# Binder mutations against a DUF5615 domain-containing protein

The target was a DUF5615 domain-containing protein from Actinomycetota.

Target sequence: MKLLVDEALQDAVAHRLTTAGHDTTHVRILGLAGHTDDEVMALAISDSRVLVTTDTDFGTILALTGAAGPSVVLLRGIGDSVDERVDALLDVLPRVEYELSEGAVVVIEPDRYRMRYLPIDDA

Starting minibinder sequence: QTLIVDIDPPAEEMRREVRRAARRAARAAEPGEDPDLWVITELDVVPSPSGERVRVRIRLRRRPQ

The two are predicted to dock like this:
Amino acid sequence: MKLLVDEALQDAVAHRLTTAGHDTTHVRILGLAGHTDDEVMALAISDSRVLVTTDTDFGTILALTGAAGPSVVLLRGIGDSVDERVDALLDVLPRVEYELSEGAVVVIEPDRYRMRYLPIDDA
Amino acid sequence: QTLIVDIDPPAEEMRREVRRAARRAARAAEPGEDPDLWVITELDVVPSPSGERVRVRIRLRRRPQ
């Protein structure tokens, strides 16, 4: 998959995902440190990447704007180490690859994952 | 409308079973309507207690008028 790892996660997470066969980059590697959430989302769209984050604000923006993308993978309740984050991502990503390619928010938790299809319609 | 189903873990089989269950529920809720008026909005996927299948909670919404 093509992934963009947000500033909230370590550069090493992106390296580990690349070693596992995903086309992954990190916001810091692209020289985008200090960019707004909107700028990070716009880059994910233009470069056709799924955004990987621990920041719930991205899901809120998608819900408020009704946007069809970018797809987002949110780690919630996962420990802060590189190993814990990579293990969670490598377990769930193959299971949801199609949904992420179509537009979804996936929330990964220690004992489950949840998917909401984009655009989010909370009416 | 919320459904709970136990499904085989391969992702393609899960998608087919989820779609089939959702269409069945839509037909039961509004007989004679096009079941495609009901859209899946959310899935919550948990391993079953046996570990061989997954339990999927499916949230459906009828398209607004």
């Amino acid at each position: 998959m093509k992934l963009l790892v947000d500033e909230a996660l370590q550069d090493a997470v992106a390296h580990r995902l690349t070693t596992a066969g995903h086309d992954t980059t990190h916001v810091r590697i692209l020289g985008l440190a200090g960019h707004t959430d909107d700028e990070v989302m716009a880059l994910a769209i233009s470069d056709s990447r799924v955004l990987v984050t621990t920041d719930t604000d991205f899901g809120t923006i998608l819900a408020l704007t009704g946007a069809a993308g970018p797809s987002v993978v949110l780690l919630r309740g996962i420990g802060d180490s590189v190993d814990e984050r990579v293990d969670a991502l490598l377990d769930v990503l193959p299971r949801v690859e199609y949904e992420l390619s179509e537009g979804a928010v996936v929330v990964i938790e220690p004992d489950r994952y949840r998917m909401r299809y984009l655009p989010i319609d909370d009416a | 409308q919320t459904l709970i189903v136990d499904i085989d873990p391969p992702a393609e089989e899960m998608r087919r079973e989820v779609r089939r269950a959702a269409r069945r529920a839509a037909r039961a809720a509004e007989p004679g309507e096009d079941p495609d008026l009901w859209v899946i909005t959310e899935l919550d996927v948990v391993p079953s207690p046996s570990g061989e299948r997954v339990r999927v909670r499916i949230r459906l919404r009828r398209r607004p008028q």

All structures and binding outcomes described here were computed, and none was measured experimentally.

## Design 1: M14F and D44G

The starting binder, which served as the first working design, received M14F and D44G. M14, in its first helix, grazed target Y113. D44, in its second strand, formed a salt bridge with target R112 and lay against R114.

The models suggested that this variant may well bind less tightly, and it was dropped. Its placement was uncertain. Glycine removes the charge and favors strands poorly, a plausible cost, although M14F may also have contributed.

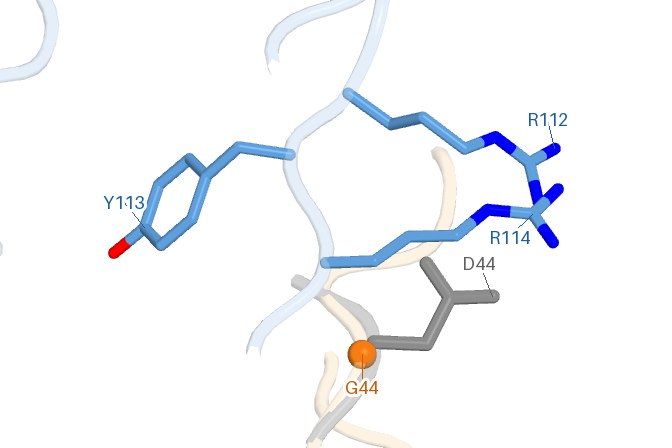
D44G overlaid on the earlier pose near target R112, Y113 and R114, with the old side chain in gray, the new in orange and target residues in blue. These views use one predicted model apiece and draw its polar contacts as dashes; the description keeps to bonds found in a majority of the models.

## Design 2: E42L and P47D

Both mutations fell in the binder's second strand, where E42 rested against target R116 and P47 brushed target D111.

Applied to the working design, the pair was predicted to disfavor binding and was discarded. No reliable complex emerged. Leucine gave up an acid beside an arginine, while aspartate introduced one near another acid, so either could have worsened the charge match.

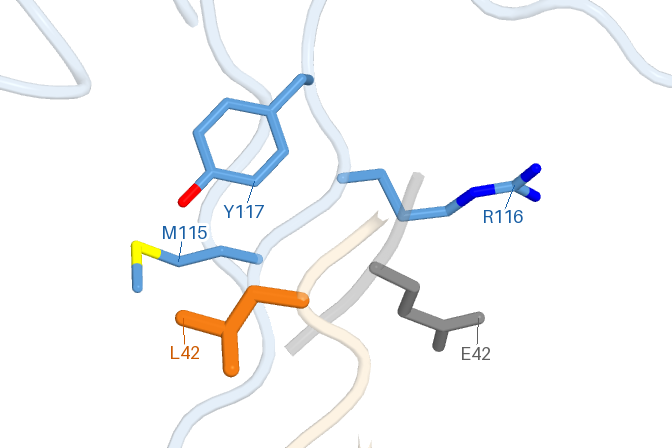
E42L overlaid on the earlier pose, with target M115, R116 and Y117.

## Design 3: M14V and D44W

These mutations again replaced binder M14, at the fringe of target Y113, and D44, which contacted target R112 and R114.

They were expected to lower affinity and were not kept. The new contacts could not be assigned. Tryptophan and glycine differ greatly in size but both lack a charge, pointing to the lost salt bridge as a possible common cause. M14, however, changed both times.

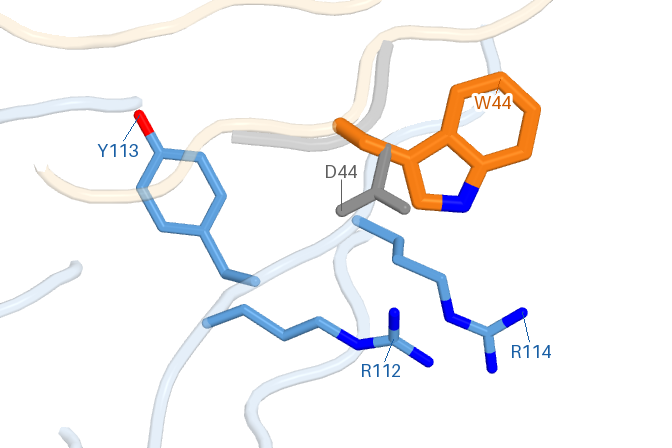
D44W with target R112, Y113 and R114.

## Design 4: E42D and R61K

E42D shortened the acid lying against target R116. R61K altered a residue in the binder's third strand that lightly touched target D121, D122 and A123.

The variant was predicted to keep roughly the same affinity, and the working design stayed unchanged. Both mutations preserved charge, which may explain the tolerance, but the binding geometry was too uncertain to confirm this.

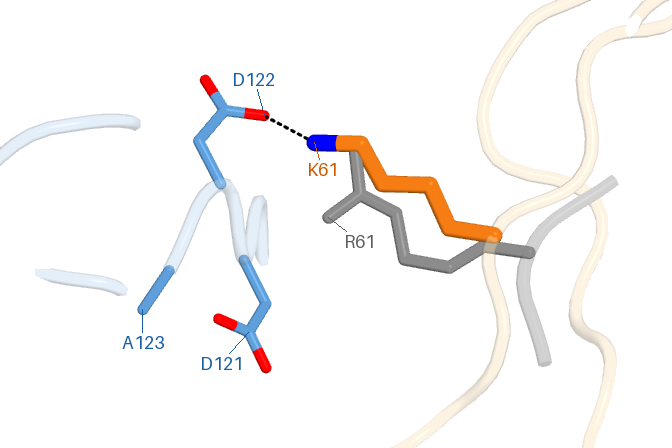
R61K with target D121, D122 and A123.

## Design 5: E42Q and D44T

Binder E42, against target R116, became glutamine, and D44, beside target R112 and R114, became threonine.

In the models, this variant appeared likely to bind less tightly and was set aside. It found no dependable position on the target. Both replacements were polar but neutral, suggesting that polarity alone did not satisfy this row of arginines.

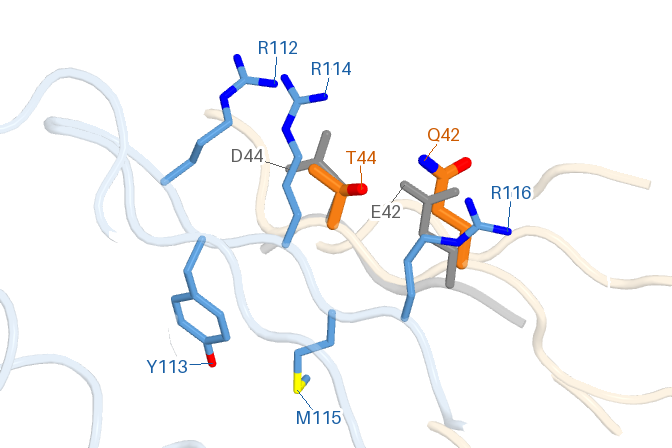
E42Q and D44T overlaid on the earlier pose, with target residues R112 through R116.

## Design 6: Q1G and E33K

Q1G changed the binder's N-terminus, and E33K reversed a charge in one of its loops. Neither original residue made lasting contact with the target.

Together, the mutations were predicted to favor binding, and this variant became the working design. G1 and K33 also stayed clear of the target, so contacts did not explain the gain. An effect on the binder's conformation or overall charge was possible.

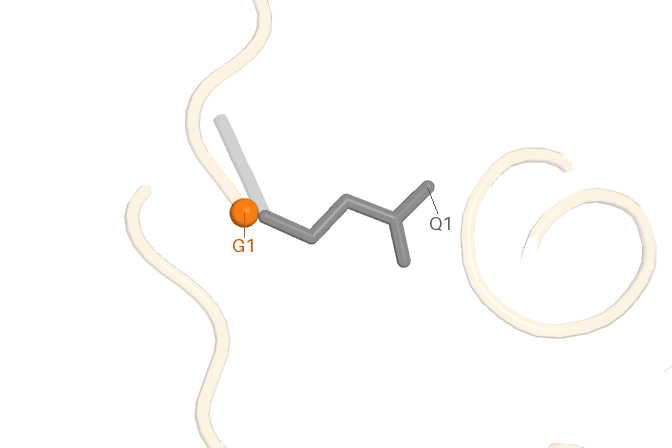
Q1G, with no target residue close enough to be drawn.

## Design 7: I40Q and L43A

Both mutations affected the binder's second strand. I40 lay against target Y117, while L43 contacted the side chains of M115 and Y117 and formed a backbone hydrogen bond with M115.

The pair was expected to lower affinity sharply and was rejected. The complex could not be modelled reliably. Glutamine is polar and alanine small, so together they probably stripped the hydrophobic cover from M115 and Y117.

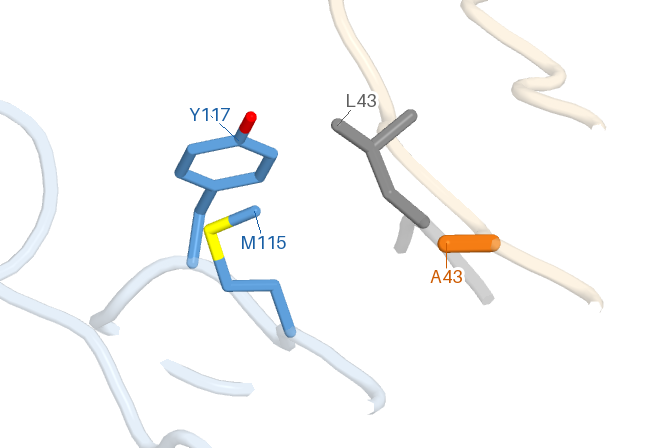
L43A overlaid on the earlier pose, with target M115 and Y117.

## Design 8: I40D and P47I

These mutations replaced binder I40, which touched target Y117, and P47, which skimmed target D111 and R112 in the working design.

The variant was predicted to lose much of its affinity and was not retained. Its contacts remained unresolved. Aspartate is a poor partner for an aromatic face, which may account for the loss, though removing proline's backbone constraint could also have mattered.

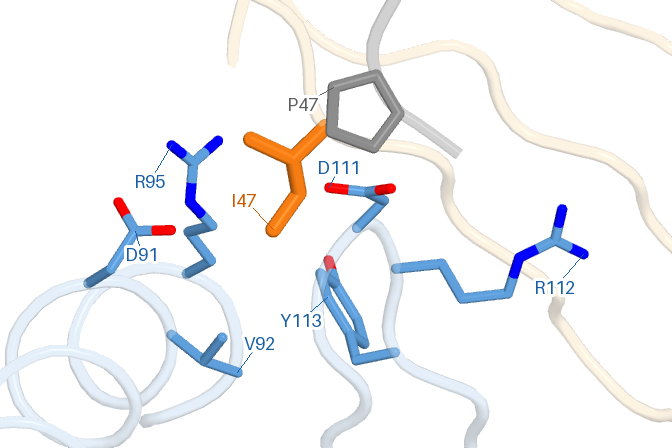
P47I with target D91, V92, R95, D111, R112 and Y113.

## Design 9: E42R and L43A

E42R reversed the charge against target R116, and L43A trimmed the binder side chain that met target M115 and Y117.

Modelling indicated that this variant may well bind far less tightly, and it was dropped. No trustworthy arrangement was obtained. Repulsion between arginines and lost hydrophobic contact were both plausible causes, and the design did not separate them.

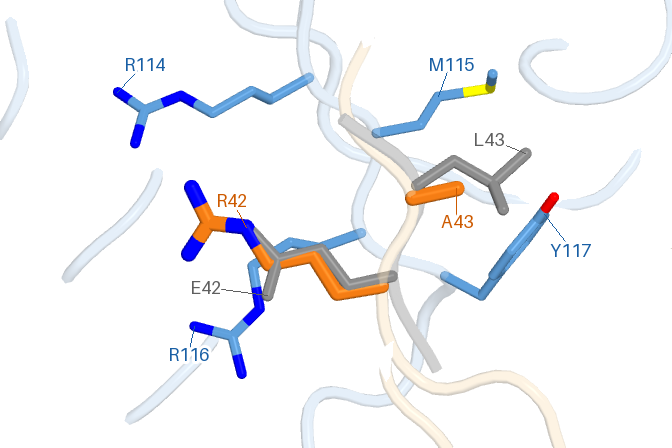
L43A and E42R overlaid on the earlier pose, with target R114, M115, R116 and Y117.

## Design 10: T41F and V46D

Binder T41, which shared a backbone hydrogen bond with target Y117, became phenylalanine. V46, which leaned on target R112, became aspartate.

Applied to the working design, these mutations were predicted to disfavor binding strongly and were discarded. The binder's position was unclear. Threonine and valine are β-branched residues that favor strands, so replacing them may have disturbed the backbone pairing, even with a new acid near R112.

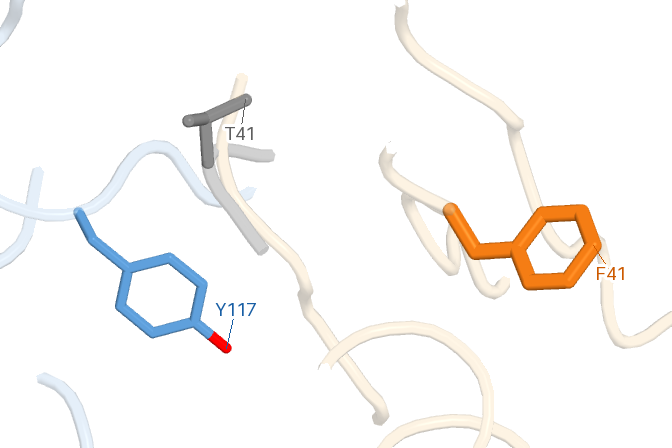
T41F overlaid on the earlier pose, with target Y117.

## Design 11: R15I and L43W

R15, in the binder's first helix, rested on target Y98 and formed a salt bridge with E99. It became isoleucine, while L43, against target M115 and Y117, became tryptophan.

The mutations were expected to reduce affinity greatly and were not kept. The models gave no credible interface. Isoleucine cannot form the salt bridge, and tryptophan may have been too bulky for the space leucine filled.

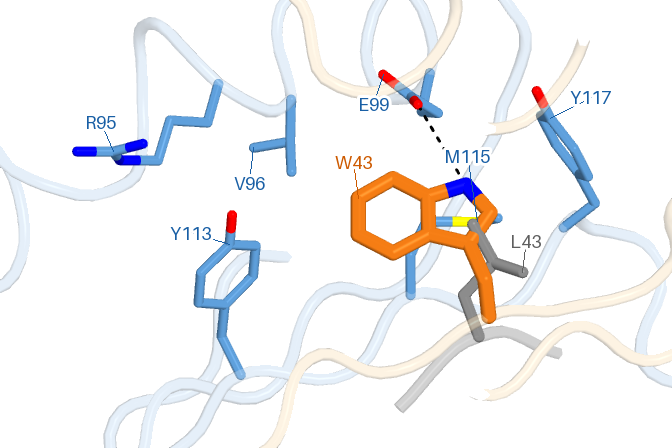
L43W with target R95, V96, E99, Y113, M115 and Y117.

## Design 12: A22G and S48D

A22G lay in the binder's first helix and S48D in the loop after its second strand. Neither original residue touched the target consistently.

The variant was predicted to gain substantial affinity and became the working design, retaining Q1G and E33K. Neither G22 nor D48 acquired a steady contact, leaving the gain unexplained at the interface. Aspartate may have stabilized the loop or complemented the target's arginines from a distance, but its effect was not isolated.

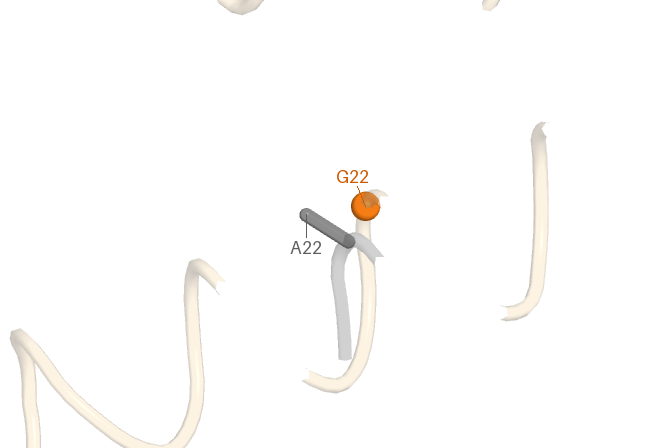
A22G, with no target residue close enough to be drawn.

## Design 13: E42L and P64V

E42L replaced the binder acid against target R116. P64V altered a loop residue near the binder's C-terminus that had no persistent target contact.

The models suggested that this variant may well bind much less tightly, and it was set aside. Its placement was unreliable. E42L had now accompanied two predicted losses, making removal of the acid the likelier cause, though the other designs had shown that noncontacting positions could matter.

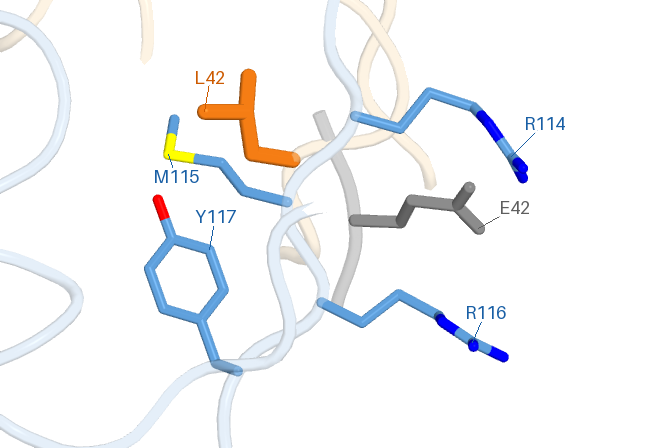
E42L overlaid on the earlier pose, with target R114, M115, R116 and Y117.

## Design 14: E42Y and L43F

Aromatic residues replaced binder E42, against target R116, and L43, against target M115 and Y117.

The pair was predicted to disfavor binding and was not adopted. Y42 lay against both R114 and R116. F43 kept the backbone hydrogen bond and side-chain contact with M115 and reached target E99, but lost Y117. The added contacts apparently did not make up for the missing charge, the missing Y117 contact, or both.

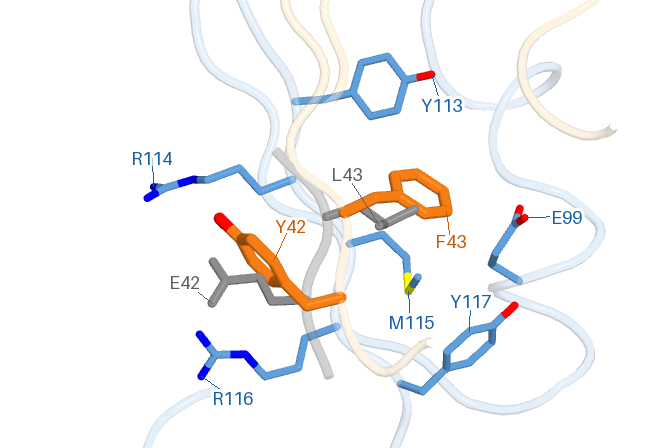
L43F and E42Y with target E99 and residues Y113 through Y117.

## Design 15: I40Y and E42F

These mutations placed aromatic rings at binder I40, which contacted target Y117, and E42, which contacted target R116.

They were expected to lower affinity markedly and were rejected. No binding mode could be established. Although rings can stack on tyrosine and arginine, the result suggested that compact hydrophobic contact at position 40, an acid at 42, or both mattered more.

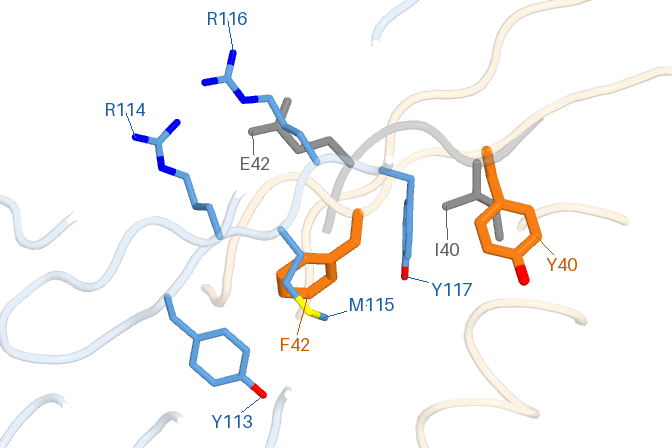
E42F and I40Y overlaid on the earlier pose, with target residues Y113 through Y117.

## Design 16: E42D and L43I

E42D shortened the binder acid against target R116, and L43I shifted the branch point of the side chain touching target M115 and Y117.

The variant was predicted to keep about the same affinity and did not replace the working design. D42 stayed against R116 and formed a salt bridge with it, while I43 preserved leucine's contacts, including the backbone hydrogen bond. Conserving charge and hydrophobic volume probably explained the tolerance.

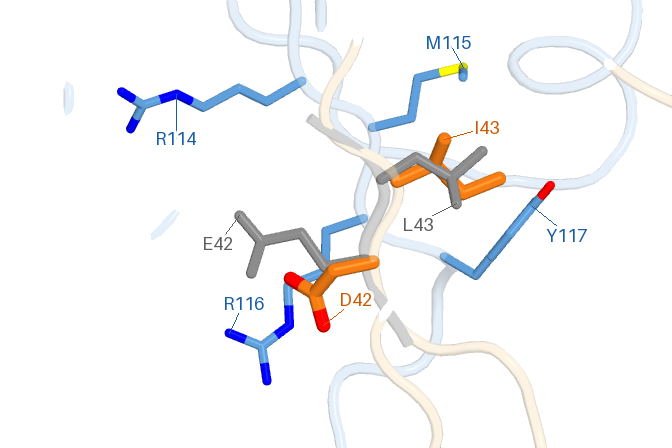
L43I and E42D with target R114, M115, R116 and Y117.

## The final design and the target's preferences

Design 12 was the best overall. It carried Q1G, A22G, E33K and S48D, had a confidently modelled interface, and was predicted to bind far better than the starting binder.

Final sequence: GTLIVDIDPPAEEMRREVRRAGRRAARAAEPGKDPDLWVITELDVVPDPSGERVRVRIRLRRRPQ

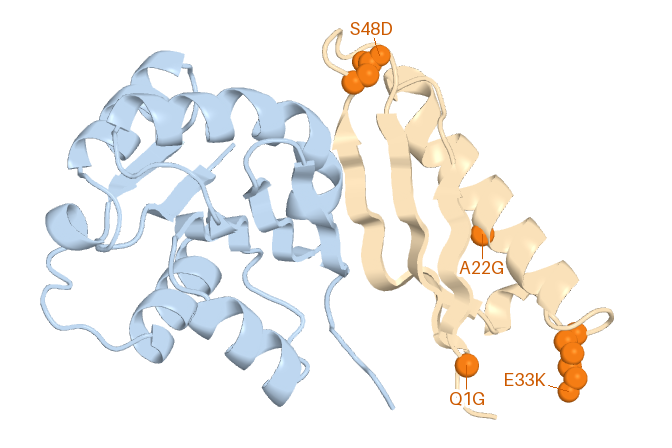
The final complex, with the target in pale blue, the binder in pale orange and side chains that differ from the start as orange spheres.

The predictions favored a binder strand paired with the target's strand, with backbone hydrogen bonds from binder T41, L43 and V45 to target Y117, M115 and Y113, respectively. V45 also lay against Y113, and V46 against R112. Outside this strand, binder R15 contacted target Y98, formed a salt bridge with E99 and hydrogen-bonded to the R95 backbone, while binder R61 formed a salt bridge with target D122.

Because mutations came in pairs, preferences at single positions remained inferences. The models favored medium-sized aliphatic residues against target M115 and Y117, with isoleucine at binder position 40 and leucine or isoleucine at 43. Facing the target's arginines, they favored glutamate or aspartate at 42 and aspartate at 44. They also supported keeping β-branched residues at 41 and 46 and arginine at 15.

The predictions argued against removing either acid, introducing polar or aromatic residues at 40, and placing alanine or an aromatic residue at 43. Both predicted gains came from preserving these interface residues and changing positions that made no steady contact with the target.